Our target was an antibiotic biosynthesis monooxygenase from Actinomycetes.

Target sequence, possibly a single domain of the protein: MSQNPVVVTAVFQFRPDARDRVRDALRAAAARVHEEPGCELYALHEAEDRLVLVEKWASRRALDTHSAATAVRDLHARVDDLLLAPAEVTVLSPVPSGRPDRGAL

Starting nanobody (VHH), numbered sequentially along the chain, as is the target: QVQLQESGGGLVQAGGSLRLSCAASGRGLTLRQMGWFRKAPGKEREFVAAINYSLDKIYYADSVKGRFAFSRDNAKNTVYLQMNSLKPEDTAVYYCVALFVRRISPFVEKLTWYWGQGTQVTVSS

Predicted starting complex, target first:
């Protein structure tokens, strides 16, 4: 039986003058997070007014360990006052459907 | 709906001690992590110490390890930071920080970091 992976979206609505600083902080965090146990995806995306992470973790325990790790602590310390609101972090349960290669992360 | 109440800051001589406390409340929310960051003038915010409740593990920044002691009162959702052997470089505003979880459904959780207003710690030489 395989693990129960979890998916996370994290949305960082940056102040207009802080885009580059938030992007740089997230890139630095991603490099460290990719080396964390159970990280299967940590992919940064940029939109007009926000940066978005799409994440996949091998298990809930891997995610919980990540949430306490130095990379995410350093990230929050660098960006919290650069955002218009607290980062929106949503933990999701996958619902695989249709073709496996197109209906699941 | 979330409240963080910090106390215990003040002025102290180098080598002295202070004890910070922070009480957290949030109806309908689960407390996942709680801890302390600090901000000195001209510096970025710096992690100090925290607990992750789901892992039952306490973490310290290297700069305070051995000098600061973190403790908690689970019944009151309160954490304490005993700061010993204080140095002038410990001078900062100390912020209580909490990570709360709101369960939207059996399958969806929202995680939000909350920051207190801060309490000033000043260490004179």
């Amino acid at each position: 039986m395989s693990q129960n992976p979890v998916v996370v979206t994290a949305v960082f609505q940056f102040r207009p003058d802080a885009r580059d600083r938030v992007r740089d902080a997230l890139r630095a965090a991603a490099a460290r997070v990719h080396e964390e146990p159970g990280c299967e995806l940590y992919a940064l995306h940029e939109a007009e007014d926000r940066l978005v992470l799409v994440e996949k973790w091998a298990s809930r325990r891997a995610l919980d360990t990540h949430s306490a790790a130095t990379a995410v602590r350093d990230l929050h310390a660098r960006v919290d006052d650069l955002l218009l609101a607290p980062a929106e972090v949503t933990v999701l349960s996958p619902v695989p459907s249709g073709r496996p290669d197109r209906g699941a992360l | 709906q979330v409240q963080l109440q910090e106390s215990g800051g003040g002025l102290v001589q180098a080598g002295g001690s202070l004890r910070l406390s922070c009480a957290a409340s949030g109806r309908g929310l689960t407390l996942r992590q709680m801890g302390w960051f600090r901000k000195a003038p001209g510096k970025e915010r710096e992690f100090v110490a925290a607990i992750n409740y789901s892992l039952d593990k306490i973490y310290y920044a290297d700069s305070v390890k051995g000098r600061f002691a973190f403790s908690r009162d689970n019944a009151k959702n309160t954490v304490y930071l005993q700061m010993n052997s204080l140095k002038p470089e410990d001078t900062a505003v100390y912020y209580c920080v909490a990570l709360f979880v709101r369960r939207i459904s059996p399958f969806v959780e929202k995680l939000t970091w909350y920051w207190g207003q801060g309490t000033q710690v000043t260490v004179s030489s």

Every structure and effect described here came from computation, and none from experiment.

## E109D in CDR3

Next to the starting design, which served as our template, the E109D variant was predicted to bind the target far worse. Let's look at what the binder's Glu109 had been doing. Its side chain formed a salt bridge with the target's Arg60, while its backbone hydrogen-bonded to the backbone of Val91, in a target strand. With aspartate, the complex could not be modelled reliably. Aspartate keeps the charge but is one carbon shorter, so perhaps it could not reach the arginine while the backbone stayed against the strand. We kept the glutamate.

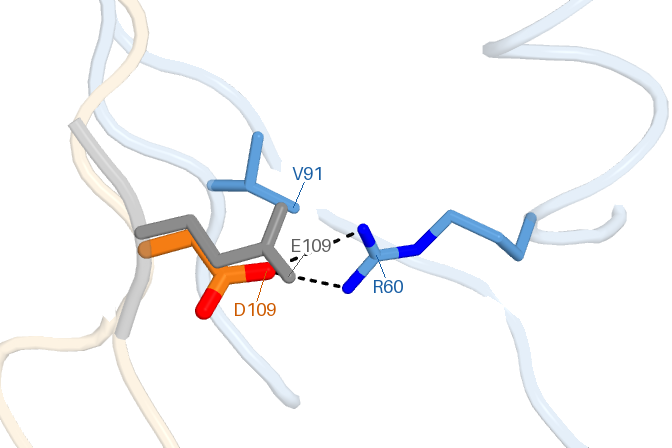
The E109D edit near the target's Arg60 and Val91, with the old side chain in gray, the new one in orange and target residues in blue. Here and below, any dashes link polar atoms that lie close in one sampled model; the description keeps to bonds found in a majority of the models.

## Y59R in CDR2

Y59R was a loss for predicted binding. The binder's Tyr59 had rested against Ala68 and Arg73, on a helical part of the target, and the arginine variant gave no trustworthy binding arrangement. A plausible reading is that the edit removed a nonpolar surface while bringing a positive charge close to the target's own arginine. The template was unchanged.

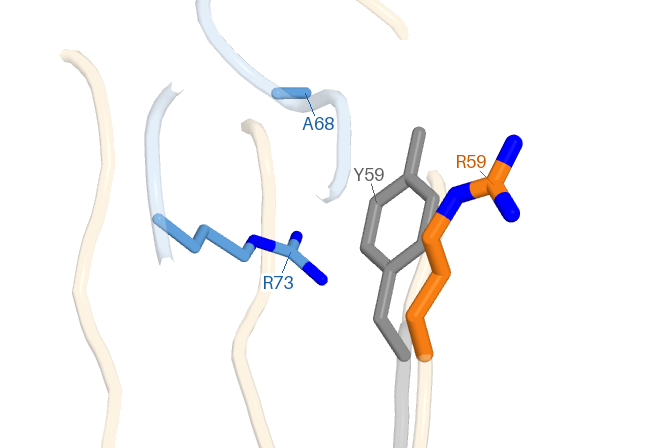
The Y59R edit, shown with the target's Ala68 and Arg73.

## Y59I in CDR2

We set the Y59I variant against the template, and its computed binding was essentially indistinguishable. Isoleucine only grazed the target's Ala68 and Arg73, where tyrosine had packed against both. Elsewhere, the binder's Phe37 picked up contact with the target's Arg73, and its Trp115 with Ala77, while its Arg45 lost a salt bridge to Asp80. Those shifts may have balanced out, and the aromatic ring itself seemed dispensable. With nothing gained, Tyr59 stayed.

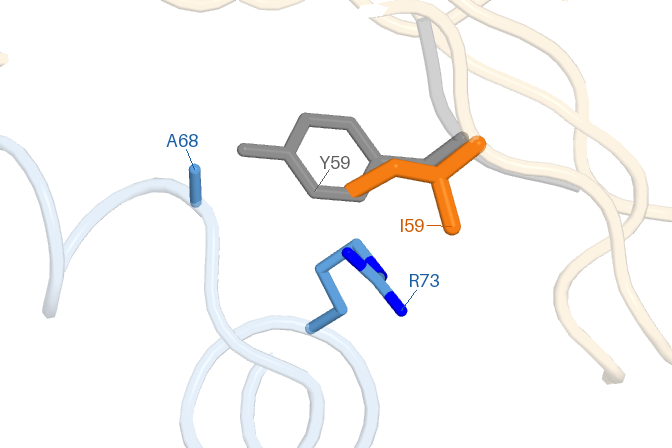
The Y59I edit beside Ala68 and Arg73 of the target.

## N52Q in CDR2

What happened with N52Q was that predicted binding went up. The binder's Asn52 had simply packed against the target's Ala68. Glutamine kept that contact and added hydrogen bonds to the target's Ser67 and to the backbone of Asp64. Nearby, the binder's Ser54 also gained a hydrogen bond to Asp64.

Notice that asparagine and glutamine end in the same amide group. The extra carbon probably carried that group within reach of partners on the helix. The N52Q variant became the template.

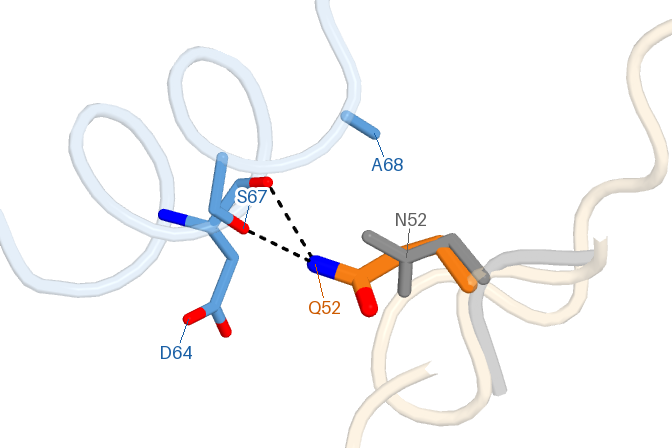
The N52Q edit with the target's Asp64, Ser67 and Ala68.

## L111G in CDR3

When the binder took on L111G, its predicted engagement with the target was severely impaired. The binder's Leu111 had packed against the target's Val89 and Val91, and had made a backbone-to-backbone hydrogen bond with Val89. The glycine variant could not be placed on the target with confidence. Glycine can make that backbone bond in principle, but it has no side chain to cover the valines and it loosens the loop. Either could have contributed, and the edit was dropped.

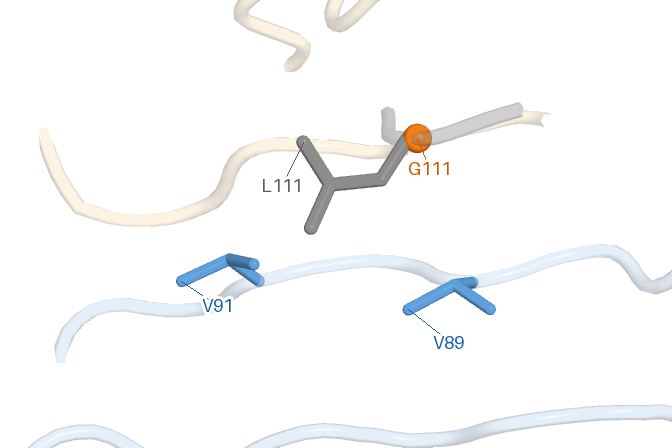
The L111G variant laid onto the template's pose, with the target's Val89 and Val91.

## L111R in CDR3

In models of the complex, the L111R variant bound far less favorably than the template. No dependable pose emerged, so we had no new contacts to compare with leucine's hold on the target's Val89 and Val91. Arginine has plenty of bulk, but it ends in a charged group that is costly to strip of water, and valines offer nothing in return. That mismatch was the likely trouble. Leu111 remained.

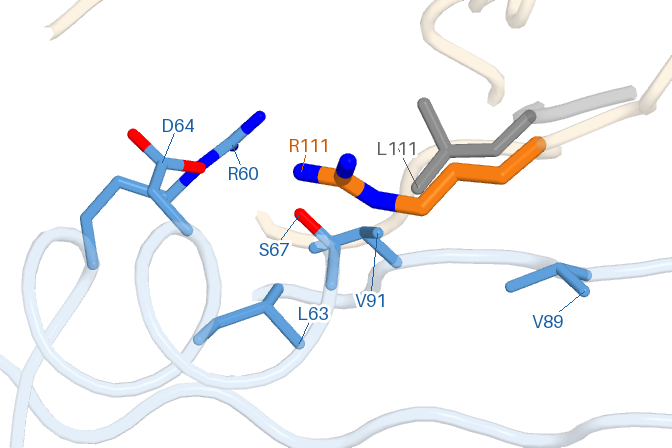
The L111R variant superimposed on the template's pose, showing the target's Arg60, Leu63, Asp64, Ser67, Val89 and Val91.

## E109L in CDR3

Compared with the template, the E109L variant was expected to bind far worse. Leucine could not replace the salt bridge from the binder's Glu109 to the target's Arg60, and the model settled on no convincing complex. Now put this beside E109D. Keeping the charge on a shorter side chain had not been enough, and neither was an uncharged side chain of roughly similar size. The position appeared to need both charge and reach, so we held on to Glu109.

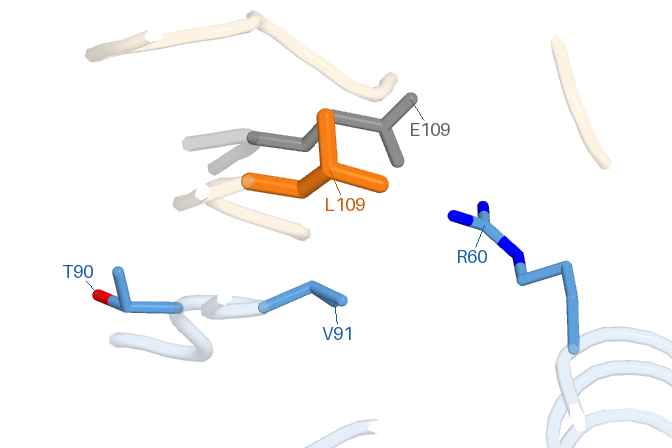
The E109L variant laid onto the template's pose, near the target's Arg60, Thr90 and Val91.

## L111K in CDR3

L111K was a large loss for modelled binding. Where the binder's leucine had lain against the target's Val89 and Val91, lysine left us without a credible bound structure. Its chain is partly hydrocarbon, but like arginine it brings a positive tip to a greasy patch. Together with the glycine result, this suggested that the site wanted a substantial, uncharged, hydrophobic side chain. The template stood.

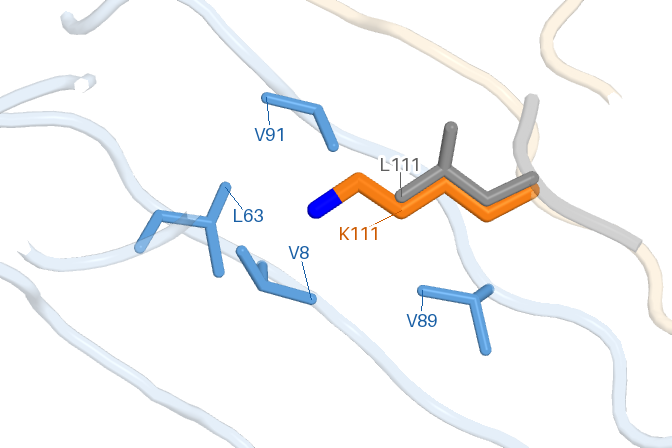
The L111K variant placed on the template's pose, with the target's Val8, Leu63, Val89 and Val91.

## R32H in CDR1

When the R32H variant was set against the template, its predicted binding was superior. The binder's Arg32 had been in a mixed situation: it made a salt bridge with the target's Asp64, but also sat close to the positively charged Arg60. Histidine, which is shorter and mostly neutral, hydrogen-bonded to Asp64 without that meeting of like charges. Farther off, the binder's Arg45 switched its salt bridge from the target's Asp80 to Asp81.

So a salt bridge at position 32 was given up, presumably because relief from repulsion was worth more. The new template carried both N52Q and R32H.

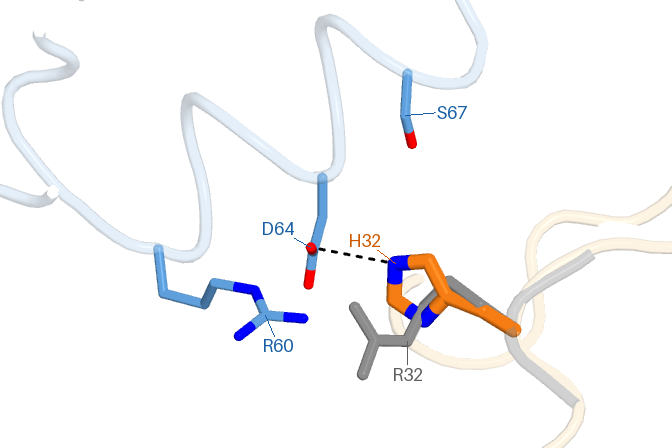
The R32H edit among the target's Arg60, Asp64 and Ser67.

## Y59N in CDR2

With Y59N, computed binding went down. In this template the binder's Tyr59 packed against the target's Ala68, whereas asparagine lost that contact and just brushed Arg73. Other binder residues let go as well: Arg45 lost its salt bridge to the target's Asp81, Gln52 its hydrogen bond to Ser67, and Leu55 its packing on Asp64.

Isoleucine had also made little contact here and yet was tolerated, so direct packing could not be the whole story. Hydrophobic character may have helped support the surrounding interface, which neither asparagine nor arginine managed. We retained the tyrosine.

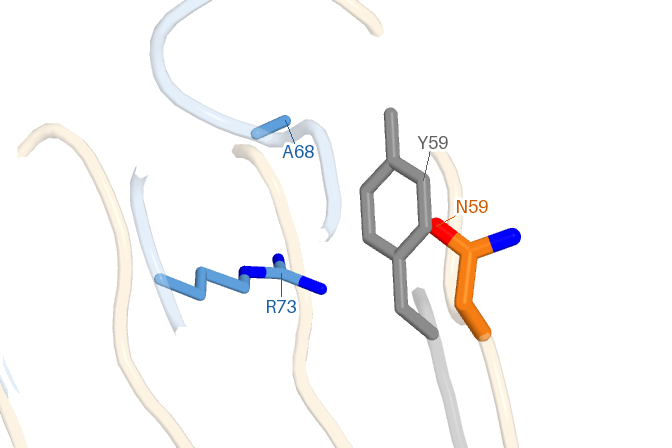
The Y59N edit next to the target's Ala68 and Arg73.

## F107Y in CDR3

When the binder took on F107Y, its expected engagement with the target was preserved. Both phenylalanine and tyrosine packed against the target's Ser93, and both made a backbone-to-backbone hydrogen bond with it. The added hydroxyl found no partner on the target, which probably explains why so little changed. The edit was not carried forward.

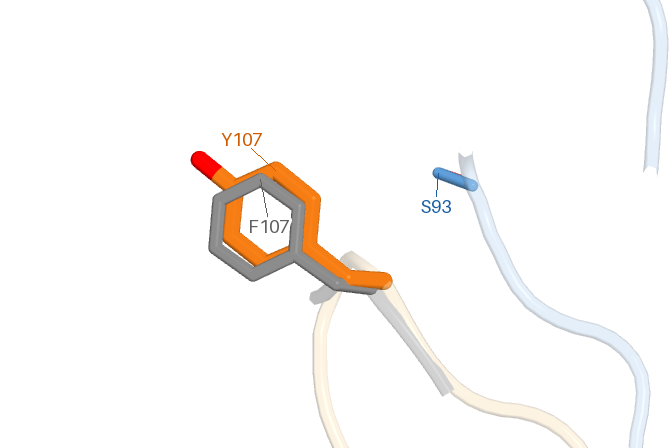
The F107Y edit at the target's Ser93.

## L55Q in CDR2

In the modelled complex, the L55Q variant bound about as favorably as the template. The binder's Leu55 had packed against Arg61, Asp64 and Thr65 on a target helix. Glutamine exchanged that packing for a hydrogen bond to Thr65. On such a polar surface, this looked like an even trade, and we stayed with leucine.

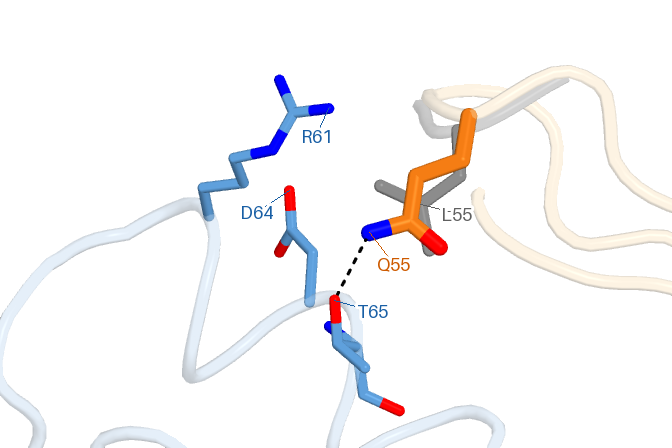
The L55Q edit with Arg61, Asp64 and Thr65 of the target.

## F107L in CDR3

Next to the template, the F107L variant was predicted to bind about equally well. Leucine still packed against the target's Ser93, although the backbone hydrogen bond made by the binder's Phe107 was gone. The contacts did not tell us why that loss cost so little. With tyrosine and leucine both accepted, modest packing seemed sufficient here, with or without a ring. Phe107 remained in the template.

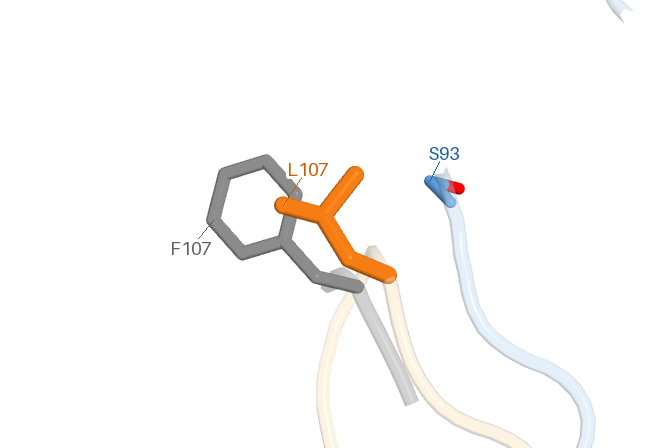
The F107L edit beside the target's Ser93.

## L55F in CDR2

L55F was predicted to be binding-neutral. Phenylalanine covered the same target residues as leucine, namely Arg61, Asp64 and Thr65. Meanwhile, hydrogen bonds from the binder's Gln52 to the target's Ser67, and from its Ser54 to Asp64, disappeared. The larger ring may have made up for them with broader packing, though that is only a guess. Position 55 had now accepted aliphatic, polar and aromatic side chains alike, and we left it alone.

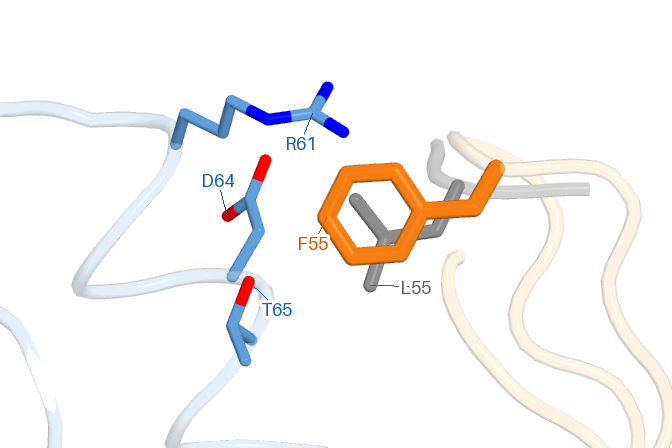
The L55F edit, shown with the target's Arg61, Asp64 and Thr65.

## W113Y in CDR3

We compared the W113Y variant with the template and found its computed binding much the same. The binder's Trp113 had both packed against and hydrogen-bonded to the target's His76, and tyrosine kept only the packing. The binder's Gln33 also lost contact with the target's Ala68, as did its Leu111 with Val91. Since these losses had no clear cost, an aromatic face against His76 may have mattered more than the hydrogen bond. We kept the tryptophan.

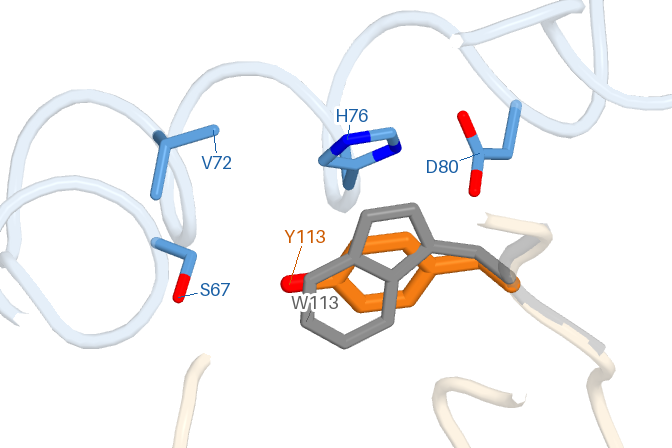
The W113Y edit with the target's Ser67, Val72, His76 and Asp80.

## L111W in CDR3

What happened with L111W was that predicted binding rose. Tryptophan kept what the binder's Leu111 had offered, packing on the target's Val89 and Val91 and holding the backbone hydrogen bond with Val89. It also reached the target's Leu63 and Ser67, so a single side chain now spanned strand and helix. Along the loop, the binder's Phe107 gained a further hydrogen bond from its backbone to the target's Ser93.

Recall that glycine, arginine and lysine had all fared very badly here. The site apparently had room to spare, but rewarded bulk only when it was hydrophobic and uncharged. L111W was carried forward.

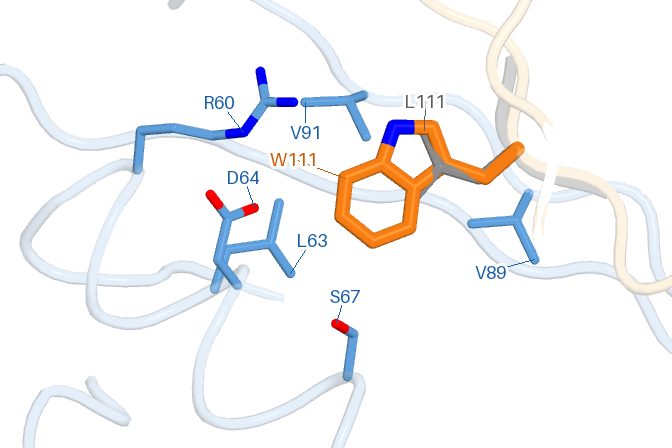
The L111W edit with the target's Arg60, Leu63, Asp64, Ser67, Val89 and Val91.

## What the predictions favored

The best design combined R32H, N52Q and L111W. It was predicted to bind far better than the starting nanobody, and its interface was modelled with confidence.

Final sequence: QVQLQESGGGLVQAGGSLRLSCAASGRGLTLHQMGWFRKAPGKEREFVAAIQYSLDKIYYADSVKGRFAFSRDNAKNTVYLQMNSLKPEDTAVYYCVALFVRRISPFVEKWTWYWGQGTQVTVSS

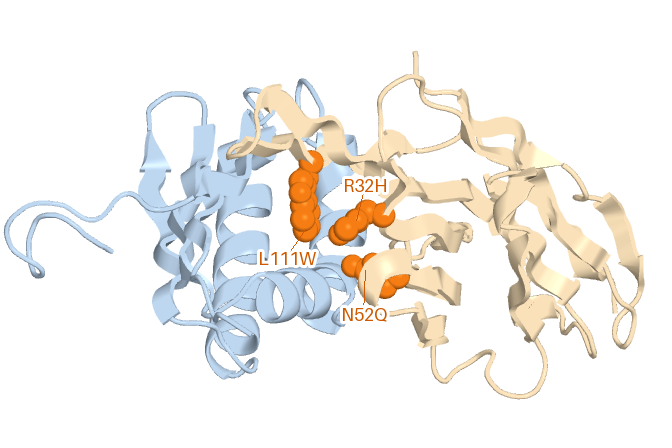
The whole final complex, with the target in pale blue, the binder in pale orange and the side chains that differ from the start as orange spheres.

So what did this target want? Above all, the predictions favored a CDR3 lying along the target strand from Val89 to Ser93, held by backbone hydrogen bonds and two demanding side chains. Binder position 109 called for glutamate, to reach the target's Arg60. Position 111 called for a large hydrophobic residue over the target's Val89 and Val91, with tryptophan the best of those tried.

Against the helix, they favored neutral hydrogen-bonding groups of suitable length: histidine at binder position 32 for the target's Asp64, and glutamine at 52 for Ser67 and the Asp64 backbone. Position 59 did best with tyrosine or isoleucine, while 55, 107 and 113 tolerated the replacements tried. The binder's Gln33, Phe37, Arg45, Phe47 and Trp115 also contacted the target's helical surface, but they were never edited, so their importance remained untested.

The things to avoid, by these predictions, were shortening or neutralizing Glu109, putting glycine or a positive charge at 111, using arginine or asparagine at 59, and leaving arginine at 32, close to the target's Arg60.